Edits to a minibinder against a Serratia fonticola fimbrial protein

The target is a fimbrial protein from Serratia fonticola, possibly a single domain of it. The site spans several strands and neighbouring loops, with small nonpolar side chains set among charged ones.

Target sequence: MKNVFALSFAALSFLAANNALAADGTINFTGEVIDSACTVTTSNVSVDFGTVAASAFKSAGDTVSPKEFQISLTGCPAAVTASGATVRFDATPDATNPNLFSIGASSTAAGVGITVLDAKAAVVTPNSDSSIYTLAETGTNVLDFVAKLQSTSSTVTAGTISTTANFTVVYQ

Starting binder, 68 residues: SEEAEELEKEIKALVEELEERGDKLMGRFFARRIVIMEENDEDTEEDLQALLDAVKAEVAELDAAESN

Backbone model:
Amino acid sequence: MKNVFALSFAALSFLAANNALAADGTINFTGEVIDSACTVTTSNVSVDFGTVAASAFKSAGDTVSPKEFQISLTGCPAAVTASGATVRFDATPDATNPNLFSIGASSTAAGVGITVLDAKAAVVTPNSDSSIYTLAETGTNVLDFVAKLQSTSSTVTAGTISTTANFTVVYQ
Amino acid sequence: SEEAEELEKEIKALVEELEERGDKLMGRFFARRIVIMEENDEDTEEDLQALLDAVKAEVAELDAAESN
């Protein structure tokens, strides 16, 4: 009778030892931190629309004075060249046409905003991404844009235009 | 494709018209878009149609300016 009780306790001890696992499952966290930035070589871009007659605007939505400008990037790592980049302009939209950039409170002209076209000739709305630009690892990547003055009224008030916008290169 | 080639031909004709009518900056801008699209193998029918629409809009602006 003593030997039967001893074997029963030994068996229970072995079963308890087999339940000593510390976890019920595994969560795998993966990801990558990349050197995702090209060097922006044109951090200050100037666009001068010159002198434009108010009479050049006949109807709301007329555009005049197209001016090219460029954002240049160098040293683009392979991680970003496969997907390309967009540009987002951080600016106040025009109060009448939110697809235009406001000329801002420092301007004395009225009834006009700024429209921006990207390299696919698509309108770039303030605070939204442009079309995707293809990037190369070597040389200078030149991101072409056109800015134009666009009326928001059939009557444009003469005055000065002076405003700023910030841009951000957004890697895809 | 044959459709993409016809779109490019139409765009080039309108670009030449823009330049002849004095809109040289926009004409050169549009001409450069075609060249870049071809160099990058990005001259799809969809992208060429969008470019054509943009060139037509520029021509329409010239037409409106001349009518006023």
């Amino acid at each position: 009778m003593k030997n039967v009780f001893a074997l029963s306790f030994a068996a229970l001890s072995f079963l308890a030892a087999n339940n000593a696992l510390a976890a019920d499952g595994t969560i795998n966290f993966t990801g990558e931190v990349i050197d995702s930035a090209c060097t922006v070589t044109t951090s200050n871009v100037s666009v001068d629309f010159g002198t434009v007659a108010a009479s050049a605007f006949k109807s709301a939505g007329d555009t005049v004075s197209p001016k090219e400008f460029q954002i240049s990037l160098t040293g683009c790592p392979a991680a970003v060249t496969a997907s390309g980049a967009t540009v987002r302009f951080d600016a106040t939209p025009d109060a009448t046409n939110p697809n235009l950039f406001s000329i801002g409170a420092s301007s004395t002209a009225a009834g006009v905003g700024i429209t921006v076209l990207d390299a696919k000739a698509a309108v770039v709305t303030p605070n939204s991404d442009s079309s995707i630009y293809t990037l190369a690892e070597t040389g200078t990547n030149v991101l072409d844009f056109v800015a134009k003055l666009q009326s928001t009224s059939s009557t444009v008030t003469a005055g000065t235009i002076s405003t700023t916008a910030n841009f951000t290169v957004v890697y895809q | 494709s044959e459709e993409a080639e016809e779109l490019e031909k139409e765009i080039k004709a309108l670009v030449e018209e823009l330049e002849e009518r004095g809109d040289k900056l926009m004409g050169r801008f549009f001409a450069r878009r075609i060249v870049i699209m071809e160099e990058n193998d990005e001259d799809t029918e969809e992208d060429l149609q969008a470019l054509l629409d943009a060139v037509k809009a520029e021509v329409a602006e010239l037409d409106a300016a001349e009518s006023n």

Nothing here is measured at the bench; every structure and every outcome is computed.

At the start, binder helix 2 lays Leu25, Met26, Phe29 and Phe30 over a surface that includes target Pro66, Val146 and Ala121. Binder Arg32 and Arg33 form salt bridges with target Glu68 and Asp144, respectively. From helix 3, Asp47 pairs with target Lys120, and Glu58 and Glu61 with target Lys148. Each new design is made from, and compared with, the best so far, called the working design.

L51K / the target: predicted unfavorable. Binder Leu51, on helix 3, only grazes target Ala121, and with lysine there the binder has no reliable placement. A charge may be costly beside this nonpolar spot, though the slim original contact says little. The starting sequence remains the working design.

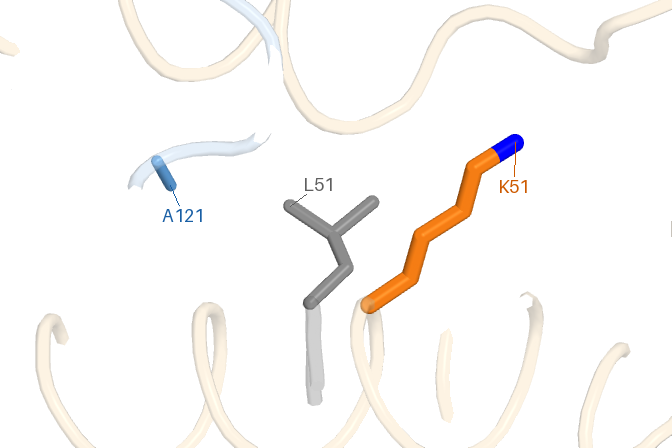
L51K laid onto the earlier pose near target Ala121, with the old side chain gray, the new one orange and target residues blue. Throughout, dashed lines are the polar contacts of just the one model drawn; some don't hold up in repeat predictions, and the text doesn't count them.

The next design tries M26Y/F29R; predicted binding drops. On helix 2, Met26 rests against target Pro66, Val146 and Lys148, and Phe29 against Ala121 and Val146. The variant cannot be positioned with confidence. More polar side chains plausibly suit this hydrophobic patch poorly, but neither edit is tested alone. Both are set aside.

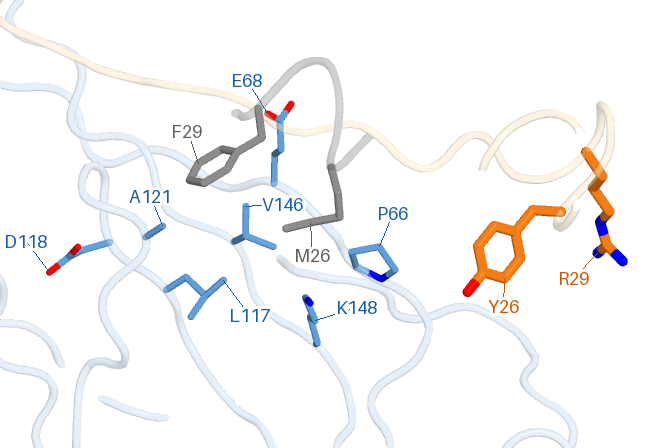
M26Y/F29R laid onto the earlier pose, with target residues including Pro66, Ala121, Val146 and Lys148.

E42D/L51F probably makes a worse binder. Binder Glu42, in a loop, hydrogen bonds to target Thr134, while Leu51 brushes target Ala121. No dependable complex emerges after the edits. Aspartate may fall short of the threonine, or the rigid ring may fit badly against the target loop. The working design is unchanged.

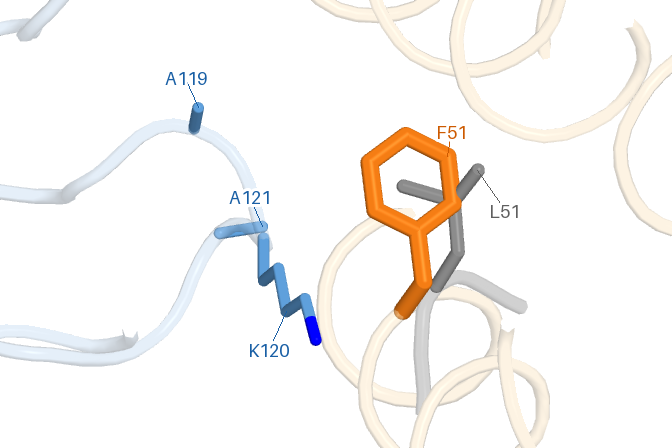
L51F beside target Ala119, Lys120 and Ala121.

As for R32N/R33Y, the binder is predicted to end up binding worse. These helix 2 arginines supply the salt bridges to target Glu68 and Asp144, and Arg33 also lies against Ala119. The variant's binding mode is uncertain. Removing both positive charges opposite an acidic patch is a possible cause, and the pair is not kept.

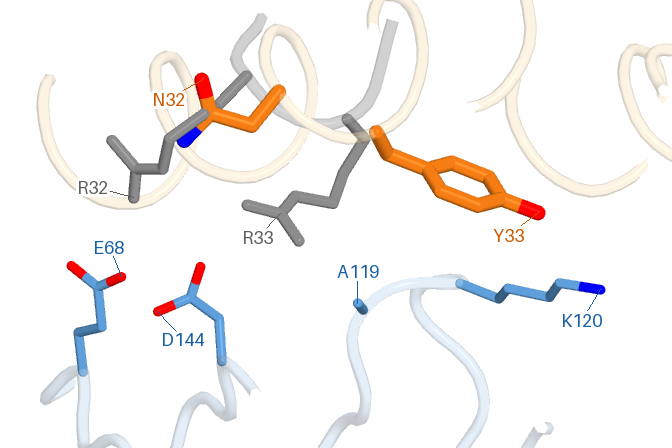
R32N/R33Y with target Glu68, Ala119, Lys120 and Asp144.

Under A50T/E61Q, computed affinity goes up. On helix 3, Ala50 has no lasting contact, whereas the larger Thr50 reaches target Ala122. Glu61 hydrogen bonds to target Thr63 and pairs with Lys148; Gln61 gives up that salt bridge, rests on target Asp62 and bonds to the Thr63 backbone. Binder Asp47 also gains packing on target Lys120, while binder Met26 leaves Lys148. The added packing or a neutral amide beside Asp62 could explain the gain. Both edits enter the working design.

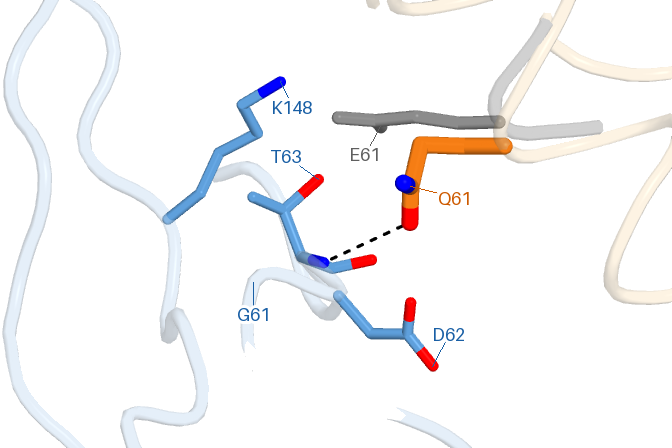
E61Q among target Gly61, Asp62, Thr63 and Lys148.

Q61D is modelled as unfavorable. Binder Asp61 still hydrogen bonds to target Thr63, but it puts a negative charge close to target Asp62, where glutamine offers neutral packing. Repulsion is the likely cost, in line with the earlier gain when glutamate leaves this position. Gln61 stays.

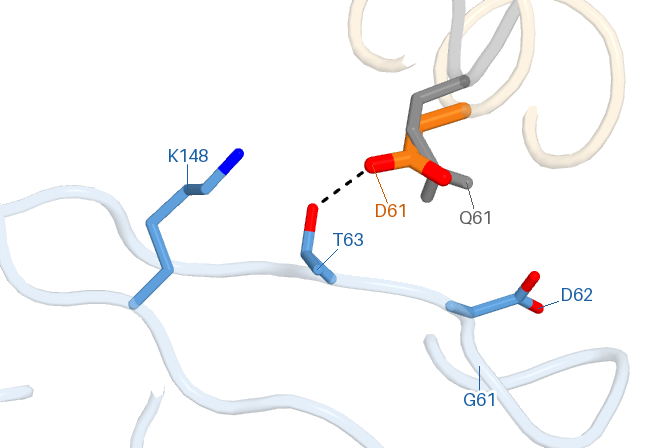
Q61D with target Asp62, Thr63 and Lys148.

With M37D tried, predicted binding holds about steady. Met37, on helix 2, leans on target Lys120, but aspartate finds no persistent partner despite its opposite charge. Binder Arg33 gains a hydrogen bond to the target Ala119 backbone, while binder Glu42 and Thr50 lose their contacts with target Thr134 and Ala122. These shifts may cancel. Met37 is retained.

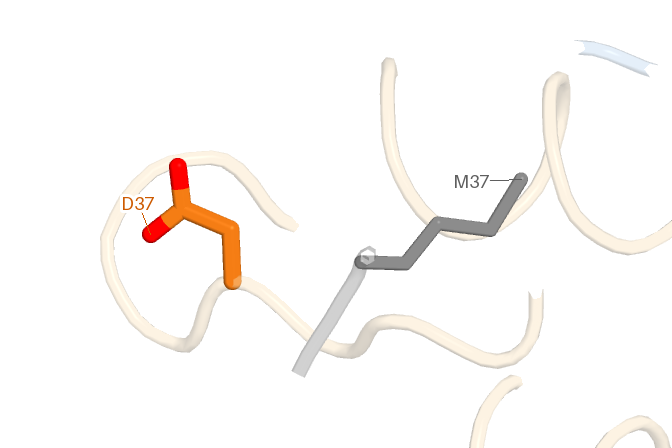
M37D with the old binder laid onto the new pose and no target residue near enough to draw.

L51M probably gives a better binder. Where leucine only skims target Lys120 and Ala121, binder Met51 packs against both. Its longer, unbranched side chain presumably bends to fit the loop while remaining nonpolar, a combination that neither lysine nor phenylalanine offers. Met51 is carried forward.

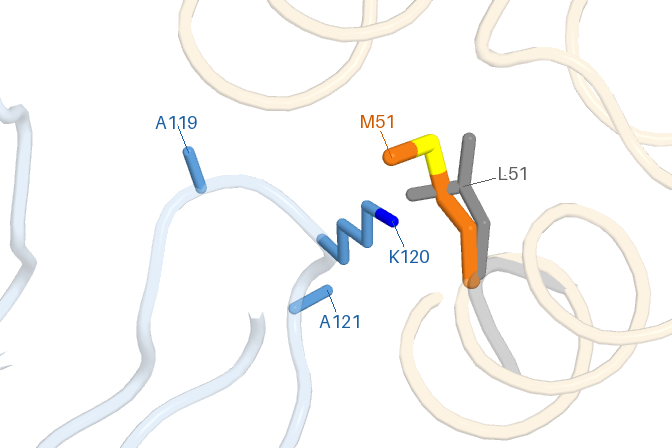
L51M next to target Ala119, Lys120 and Ala121.

As for R33Q/M51A, the binder is expected to bind far worse. Gln33 keeps contact with target Ala119 and trades the Asp144 salt bridge for a hydrogen bond. Ala51 hardly reaches target Lys120 and Ala121. New packing by binder Leu25 on target Glu68 and binder Met37 on Lys120 does not compensate. Losing the methionine is a reasonable suspect, but its share cannot be separated from that of R33Q. Neither edit is kept.

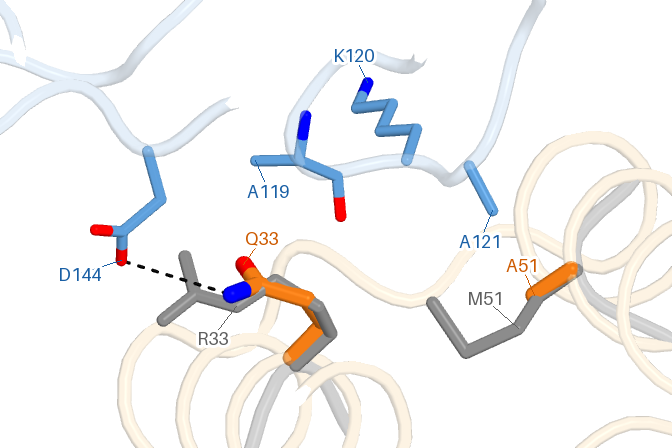
R33Q/M51A with target Ala119, Lys120, Ala121 and Asp144.

Under T50Y/Q61R, predicted affinity falls sharply. Binder Thr50 sits on target Ala122, and Gln61 against target Asp62 and Thr63; with the replacements, no trustworthy arrangement is found. Arginine might seem a natural partner for Asp62, but either large side chain could crowd its site. The working design stands.

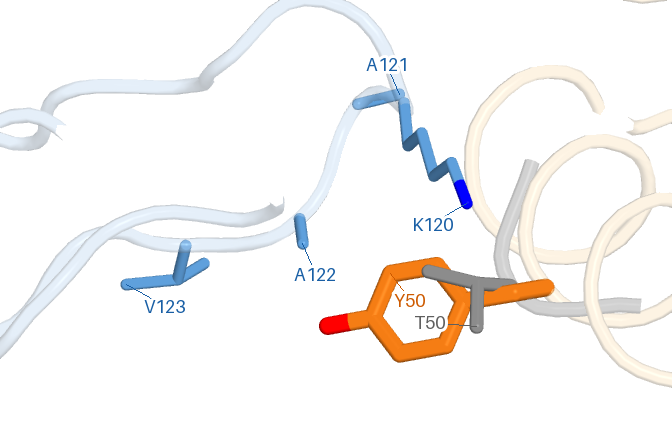
T50Y near target Lys120, Ala121, Ala122 and Val123.

M51E is computed to be strongly unfavorable. Methionine's packing on target Lys120 and Ala121 gives way to a complex too uncertain to read. A nearby lysine is apparently not enough to make glutamate welcome. Taken with L51K, this suggests that binder position 51 needs nonpolar contact and tolerates neither charge. Met51 stays.

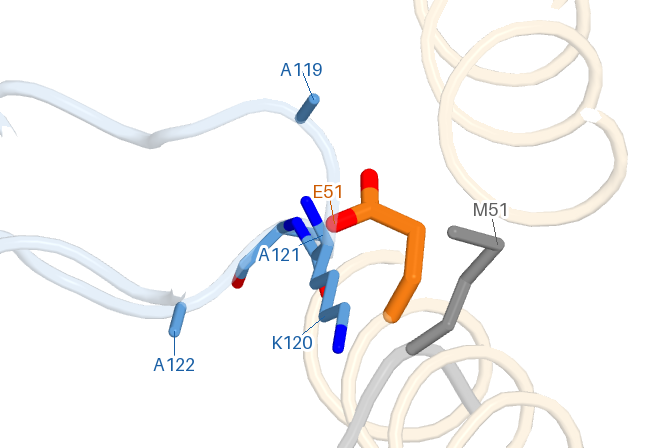
M51E laid onto the earlier pose beside target Ala119 through Ala122.

Another design tries L25F/M26I; modelled binding drops steeply. Binder Leu25 touches target Pro66, and Phe25 extends that contact to Lys67 and Glu68. Ile26 meets target Pro66 and Val146, just as methionine does. The contacts do not explain the loss, and they show that touching more of the target need not mean a better fit. Both edits are discarded.

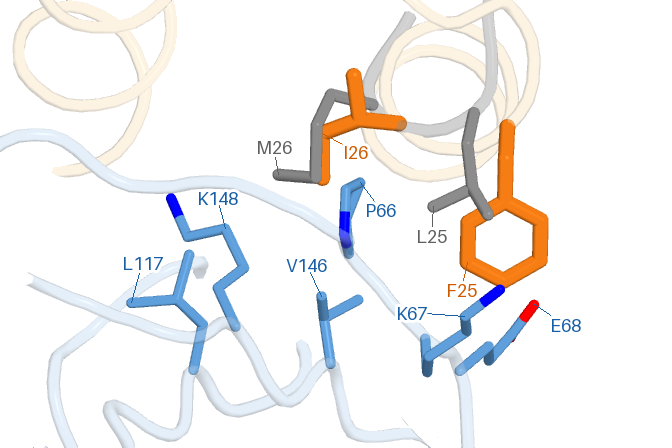
L25F/M26I with target residues including Pro66, Lys67, Glu68 and Val146.

R33N is predicted to make a much better binder. Asn33 still lies against target Ala119 and replaces the salt bridge to Asp144 with a hydrogen bond. Along the same helix, Phe29 gains packing on target Asp144 and Phe145, and Leu25 on Glu68. The short amide seems to let helix 2 settle against the strands while still giving Asp144 a partner. Gln33, in its paired design, makes similar contacts of its own without the Phe29 gains. Asn33 joins the working design.

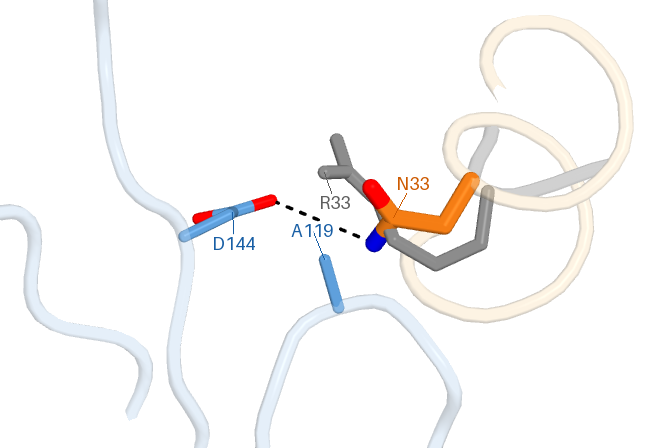
R33N with target Ala119 and Asp144.

As for E17D/D47N, the binder ends up binding better in the prediction. Position 17, on helix 1, has no regular contact with the target before or after. On helix 3, Asn47 keeps aspartate's packing on target Lys120 but loses the salt bridge. That lysine now pairs with binder Glu42 and is touched by binder Met37. The rearrangement may account for the gain, although an indirect effect of E17D cannot be excluded. Both edits are carried forward.

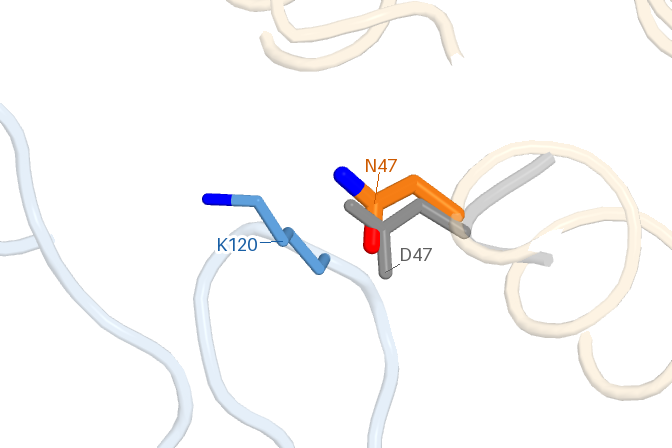
D47N beside target Lys120.

Under N33Y/M37Q, expected affinity goes far down. Tyr33 keeps the contact with target Ala119 and the hydrogen bond to Asp144, and also presses on Asp144, but binder Phe29 loses its packing on Asp144 and Phe145. Gln37 only brushes target Ala119 and Lys120, where methionine packs on the lysine. Binder Gln61 gains contact with target Thr63. The bulky ring may undo the fit that asparagine allows, and the weaker contact at 37 may contribute. Neither edit is adopted.

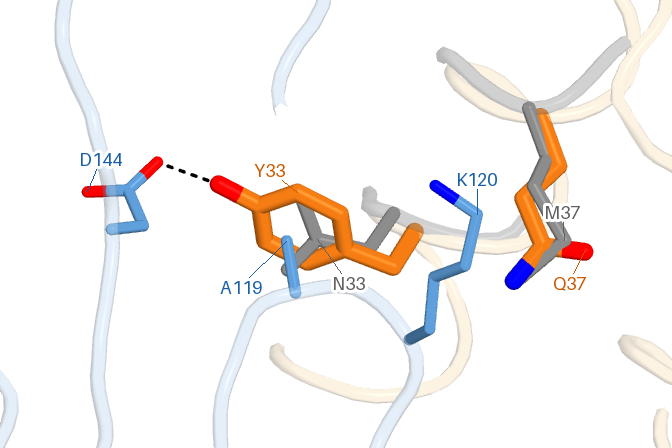
N33Y/M37Q with target Ala119, Lys120 and Asp144.

N33H/E58F is predicted to be strongly unfavorable. His33 preserves asparagine's contacts and adds packing on target Asp144. On helix 3, Phe58 exchanges the salt bridge with target Lys148 for packing on Leu117 and Lys148. A ring at 33 may be too large, or the lysine may miss its counter-charge; this design cannot distinguish the two. Both edits are dropped.

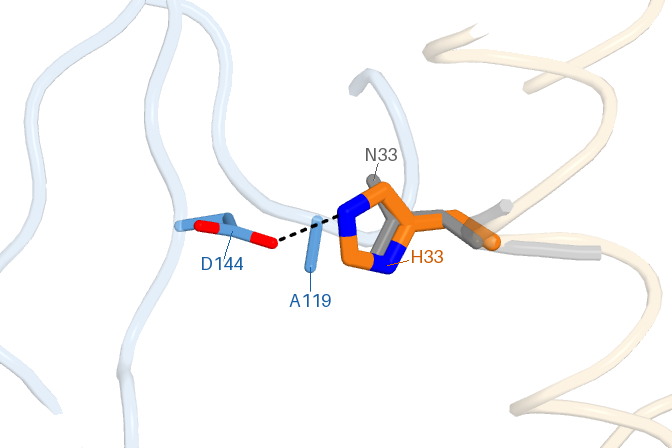
N33H near target Ala119 and Asp144.

The best design overall carries E17D/R33N/D47N/A50T/L51M/E61Q. It is predicted to bind far better than the start, and its interface is modelled with confidence.

Final sequence: SEEAEELEKEIKALVEDLEERGDKLMGRFFARNIVIMEENDEDTEENLQTMLDAVKAEVAQLDAAESN

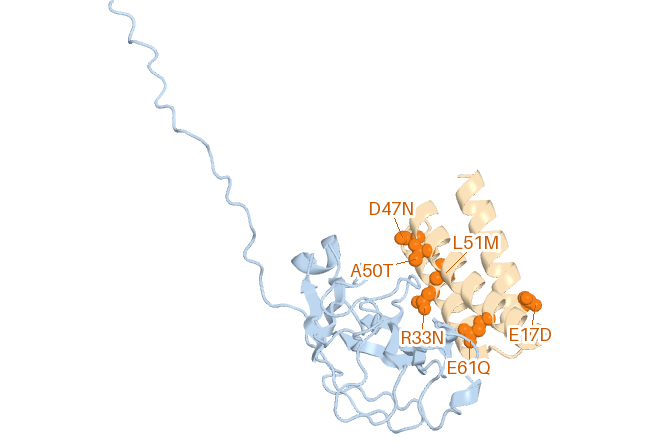
The whole final complex, with the target pale blue, the binder pale orange and side chains that differ from the start as orange spheres.

For this target, the predictions favor a nonpolar face on binder helix 2, with Leu25, Met26, Phe29 and Phe30 covering target Pro66, Phe145, Val146 and Ala121. Beside it, binder Arg32 pairs with target Glu68 and Asp144, and position 33 does best with a short, neutral hydrogen bond donor, asparagine. Against the target loop from Lys120 to Ala122, they favor flexible, nonpolar methionine at 51, accompanied by Thr50 and Asn47, while Met37 appears replaceable. At the edges, the best design keeps binder Glu42 on target Lys120 and Thr134, binder Glu58 on target Lys148, and neutral Gln61 beside target Asp62 and Thr63.

Single edits argue against either charge at binder position 51 and against aspartate at 61. Paired edits, with less certainty about the cause, argue against reshaping 25, 26 and 29, removing Arg32, placing rings at 33, 50, 51 or 58, shrinking 51, and putting arginine at 61. Across these predictions, a side chain's size and fit seem to matter more than an extra contact or salt bridge.